# Nanobody mutations at a helix and strand surface of EthD

A tryptophan set in a helix is the bulkiest residue of the site examined here, a patch of helices, loops and strand on the ethyl tert-butyl ether degradation protein EthD from Clonostachys. The binder is a nanobody (VHH). All structures and changes in binding are computed predictions, untested by experiment.

Target sequence: MATVTVIYPSGHKFDLDYYLNTHMPLVAREWGSAGLTGYEVVQFTEGGAYQIQAVLKWTSLDAWNKASKDVVLGDIPNFTTAPATLLTGEYKQAITL

Starting nanobody: EVQLVESGGGVVQPGGSLRLSCAASGFTFSKSYMYWYRQAAGIERELIASILTNGKTDYVDSVKGRFTISRDNSENTMYLQMNSLRAEDTGLYYCARIPEGRFLTTPSERESSDYWGQGTLVTVSS

Each variant carries one binder mutation and is compared with the reference, the best design up to that point.

## 1. F103K

The mutation replaces a CDR3 phenylalanine with lysine. The starting design has no reliable placement on the target, so the ring's contacts are unknown. For this variant, predicted affinity falls, and the reference stands. The lysine variant cannot be placed either, leaving no structural explanation.

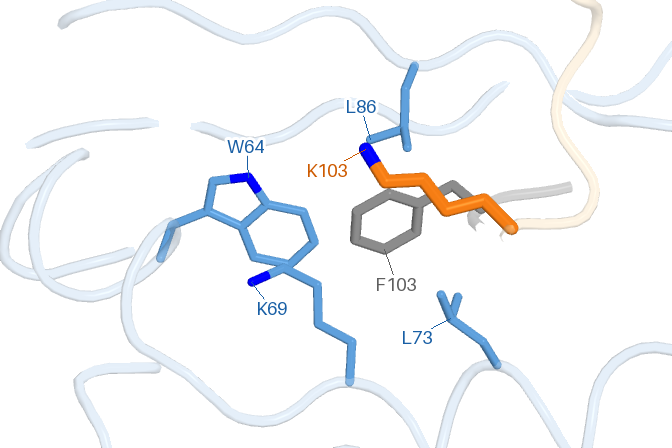
F103K near target W64, K69, L73 and L86, with the old side chain in gray, the new one in orange and target residues in blue. Here and below, any dashes link polar atoms that lie close in one sampled model; a bond that most other predictions lack is treated as absent in the text.

## 2. T105N

CDR3 residue T105, whose partners are likewise unknown, becomes asparagine. The prediction for T105N is a probable wash, and it is not retained. N105 rests against target L86, but trading one small polar side chain for another appears to offer little.

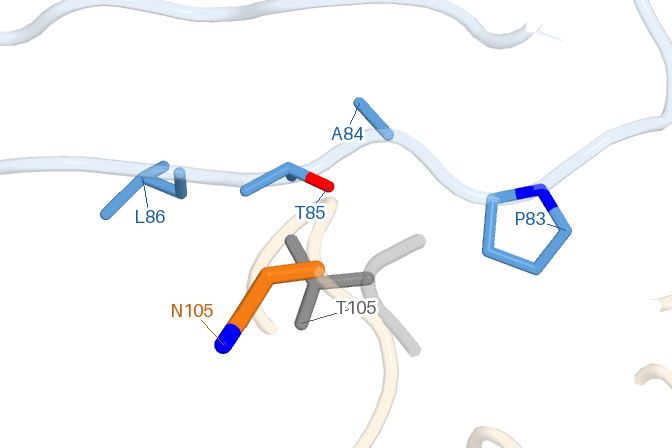
T105N with target P83, A84, T85 and L86.

## 3. K56N

In CDR2, asparagine replaces K56, a positively charged residue with no assignable contacts in the reference. With K56N, the binder is predicted to hold the target about as firmly, and lysine stays. The binding geometry remains too uncertain to interpret.

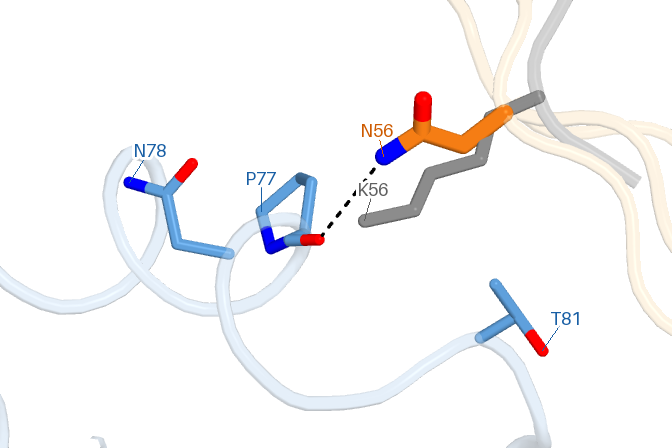
K56N beside target P77, N78 and T81.

## 4. T105V

Valine replaces T105, still without defined partners, exchanging a hydroxyl for a methyl group. In short, far better binding is expected, and this variant becomes the reference.

The binder now has a well-defined pose, with the V105 backbone hydrogen bonded to the backbones of target A84 and L86, much as neighboring strands pair. Valine favors an extended backbone and, unlike threonine or asparagine, has no polar side-chain group to strip of water, which may ease this pairing.

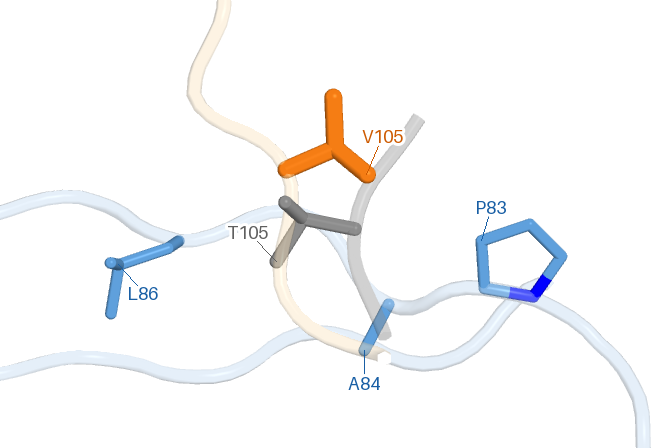
T105V alongside target P83, A84 and L86.

## 5. I98Q

CDR3 residue I98, which lies against target P83, becomes glutamine. Predicted affinity drops sharply relative to the reference, so isoleucine is kept. The variant no longer docks in a dependable way. A plausible reading is that nonpolar contact with the proline ring helps seat CDR3, and a flexible amide is a poor substitute.

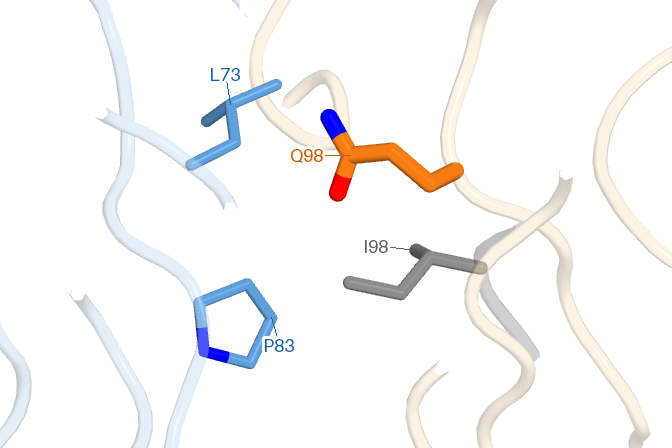
I98Q with target L73 and P83.

## 6. S113K

Lysine replaces S113, a residue late in CDR3 that makes no lasting contact with the target. The computed effect is probably neutral, and the reference is unchanged. K113 also finds no stable partner, so the added charge presumably stays in solvent.

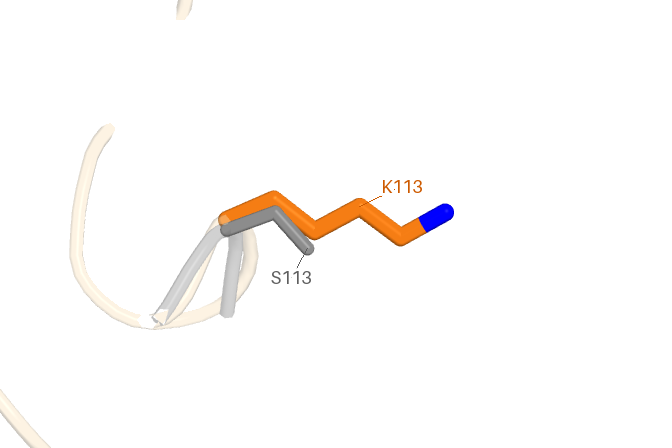
S113K, with no target residue near enough to draw.

## 7. G101P

G101 in CDR3, which only grazes target L73, becomes proline. With G101P, the modelled binder holds the target more firmly, and the mutation joins T105V in the reference.

P101 sits against the helical target residues D70 and L73. Binder F103 gains contact with target A82, while framework V60 leaves target G11. The ring probably supplies packing surface and stiffens the loop, neither of which glycine can do.

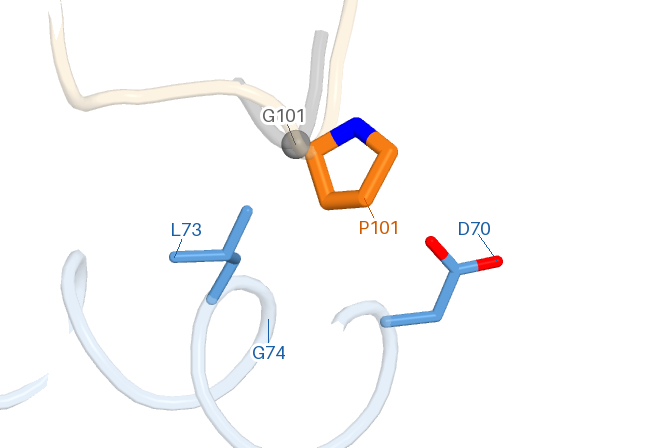
G101P facing target D70, L73 and G74.

## 8. P101L

Leucine takes the place of the new proline, which contacts target D70 and L73. The forecast, briefly, is weaker binding, and P101 remains. L101 merely brushes target D70, L73 and G74, while binder V60 regains target G11. Since a larger nonpolar side chain packs less closely, proline's advantage seems to lie in its shape and rigidity.

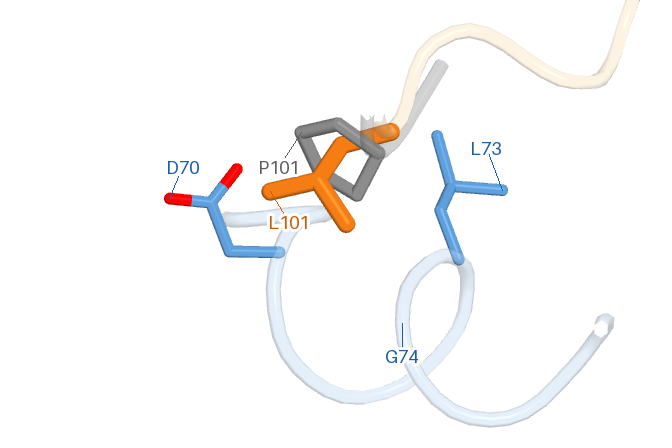
P101L next to target D70, L73 and G74.

## 9. F103R

Arginine replaces F103, which in the current reference nestles among target I76, T80, T81, A82 and P83 and bonds backbone to backbone with A84. For this variant, predicted affinity falls steeply, and phenylalanine is retained.

R103 keeps the A84 bond and adds hydrogen bonds to the T80 and T81 backbones, but its packing shrinks to I76 and T81. Binder P101 loses target D70 and L73, although binder V60 and D61 pick up target G11. The new polar bonds apparently cannot repay the lost packing.

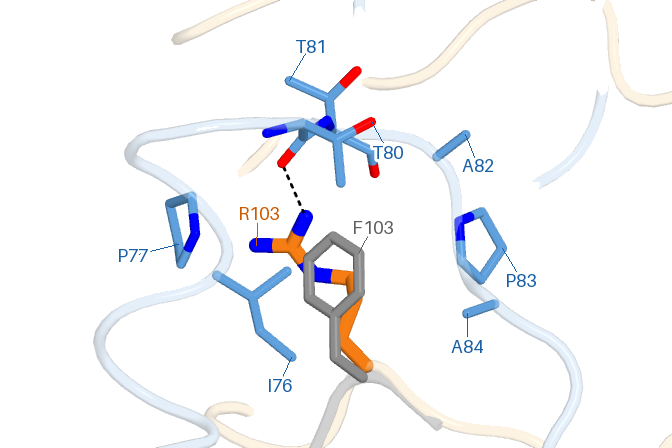
F103R among target I76, P77 and T80 through A84.

## 10. V105T

This mutation restores threonine at V105, whose backbone pairs with target A84 and L86. V105T is a probable impairment in the prediction, so valine stays. T105 preserves the pairing and even adds a hydrogen bond to the A84 backbone, so the contacts alone do not explain the loss. Removing water from the hydroxyl may cost more than that bond returns.

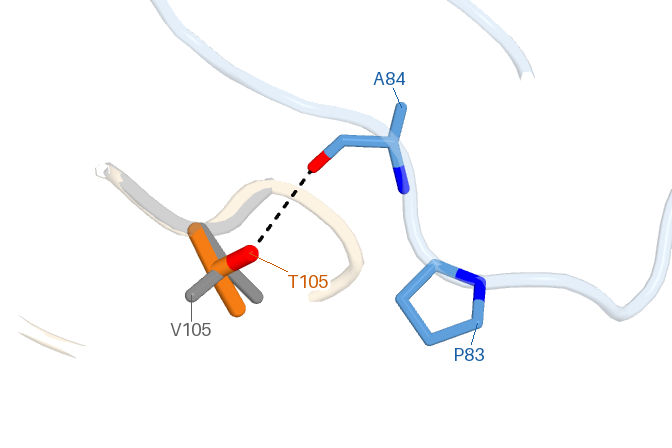
V105T beside target P83 and A84.

## 11. L104Y

CDR3 residue L104, in contact with target V6, L73 and L86, becomes tyrosine. With L104Y, the binder is expected to grip the target more firmly, and the mutation is carried forward with G101P and T105V.

Y104 keeps L73 and L86 and exchanges V6 for A84. In the framework, V60 and D61 now meet target G11, with D61 also forming a backbone hydrogen bond there, while binder T106 loses target L86. The broad ring may fill the space between helix and strand better, though the framework contacts could also contribute.

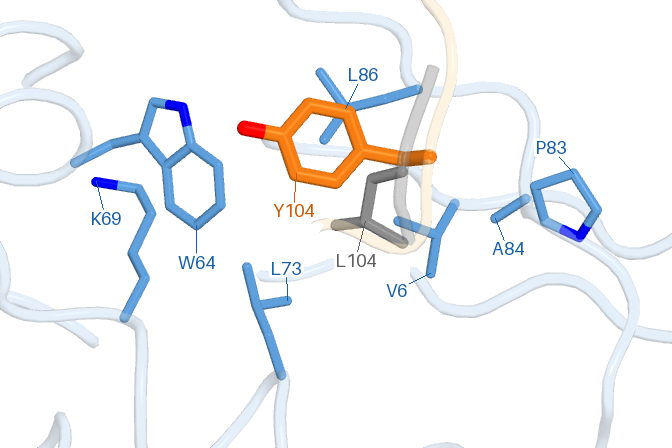
L104Y with target V6, W64, K69, L73, P83, A84 and L86.

## 12. Y104A

Alanine removes the ring of Y104, which touches target L73, A84 and L86. Put briefly, much worse binding is predicted, and the reference keeps tyrosine.

A104 still meets A84 and L86 but no longer reaches L73. Binder D61 also loses target G11, and binder F103 loses target A82. A side chain long enough to reach the helix, as leucine and tyrosine both are, seems to steady the wider interface.

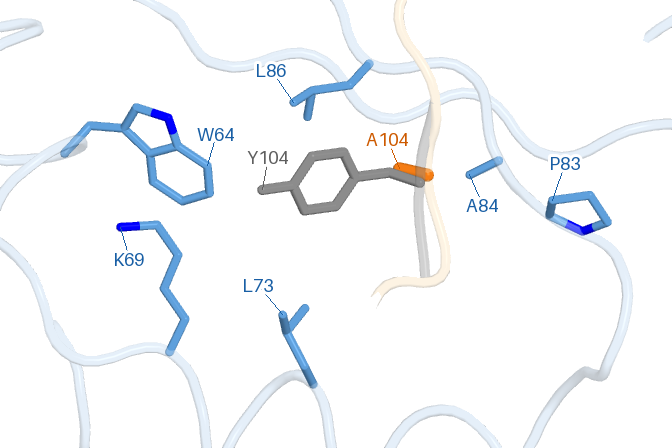
Y104A with target W64, K69, L73, P83, A84 and L86.

## 13. L52N

In CDR2, L52 leans on target P77 and T81 and is changed to asparagine. Computed affinity relative to the reference falls a long way, and the mutation is dropped. N52 has no persistent contact, and binder Y35 in CDR1 loses its hydrogen bond to the target T81 backbone. Leucine probably provides nonpolar packing while also helping to hold that bond in place.

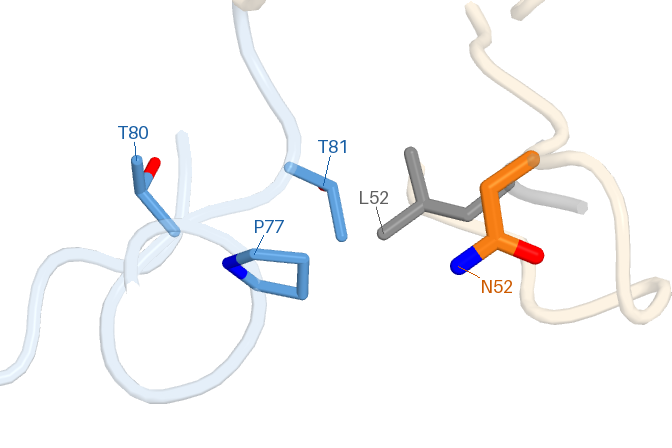
L52N near target P77, T80 and T81.

## 14. Y59H

Histidine replaces Y59, a CDR2 residue that skims target G11 and H12. As modelled, Y59H probably makes no difference, and tyrosine stays. H59 makes the same glancing contacts, suggesting that neither ring contributes much at this edge of the interface.

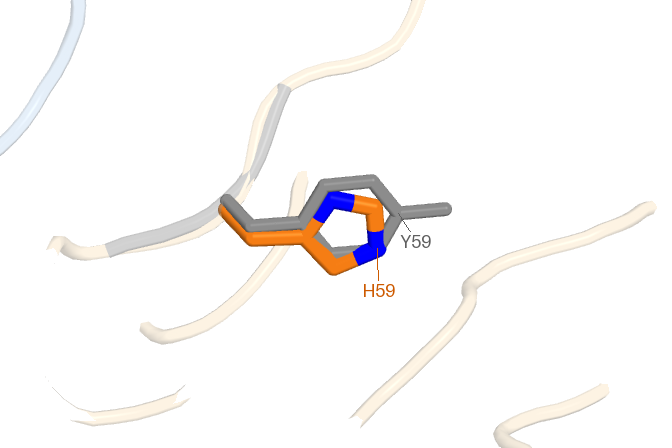
Y59H, with no target residue close enough to be shown.

## 15. F103V

Valine replaces F103, which now contacts target I76, P77, T81 and A82 and retains its backbone bond to A84. With F103V, the binder is predicted to hold the target less firmly, so the reference stands.

V103 keeps the A84 bond and touches I76 and P83, but gives up P77, T81 and A82. It is nonpolar yet apparently too small to cover the surface that the ring occupies.

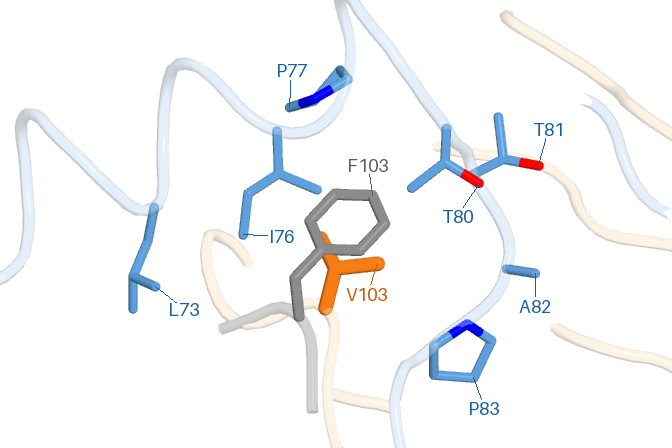
F103V among target L73, I76, P77 and T80 through P83.

## 16. F103E

Glutamate puts a negative charge where F103 meets target I76, P77, T81 and A82 and bonds to A84. The short version is that far weaker binding is expected, and F103 is kept.

E103 touches only target L73 and loses the backbone bond. Neighboring binder R102 moves onto target I76 and T81, hydrogen bonding to the T81 backbone. The loop seems to rearrange to avoid burying the carboxylate, consistent with the poor predictions for lysine and arginine here.

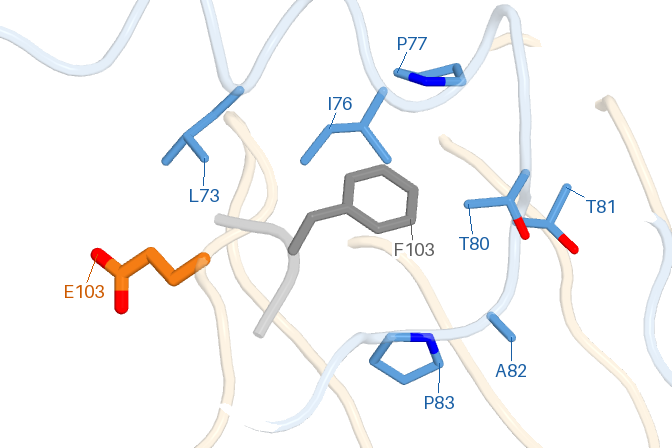
F103E among target L73, I76, P77 and T80 through P83.

## Final design and target preferences

The best design combines G101P, L104Y and T105V. It has a confidently modelled interface and is predicted to bind far better than the starting nanobody.

Final nanobody: EVQLVESGGGVVQPGGSLRLSCAASGFTFSKSYMYWYRQAAGIERELIASILTNGKTDYVDSVKGRFTISRDNSENTMYLQMNSLRAEDTGLYYCARIPEPRFYVTPSERESSDYWGQGTLVTVSS

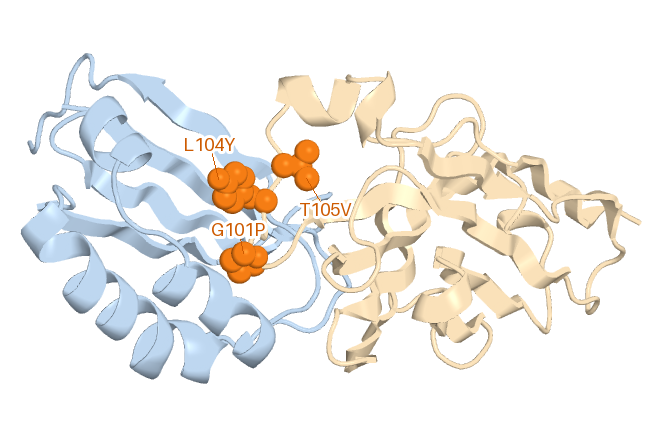
The final complex, with the target in pale blue, the binder in pale orange and side chains that differ from the start as orange spheres.

The predictions favor a CDR3 that pairs its backbone with target A84 and L86 and covers the adjacent helix and loop with largely nonpolar side chains. Among the residues tried, this means valine at binder position 105, a rigid proline at 101 against target D70 and L73, phenylalanine at 103 over target I76, P77, T81 and A82, and a bulky tyrosine at 104 spanning target L73 and L86. Hydrophobic support comes from binder I98 on target P83 and binder L52 on target P77 and T81.

The mutations tried at binder positions 56, 59 and 113 make little predicted difference, though 56 is tested only before a clear pose emerges. The predictions disfavor charge at 103, smaller side chains at 103 or 104, glycine or leucine at 101, and polar replacements at 52, 98 or 105. On this surface, they do not reward an extra hydrogen bond that comes at the expense of a well-fitted nonpolar side chain.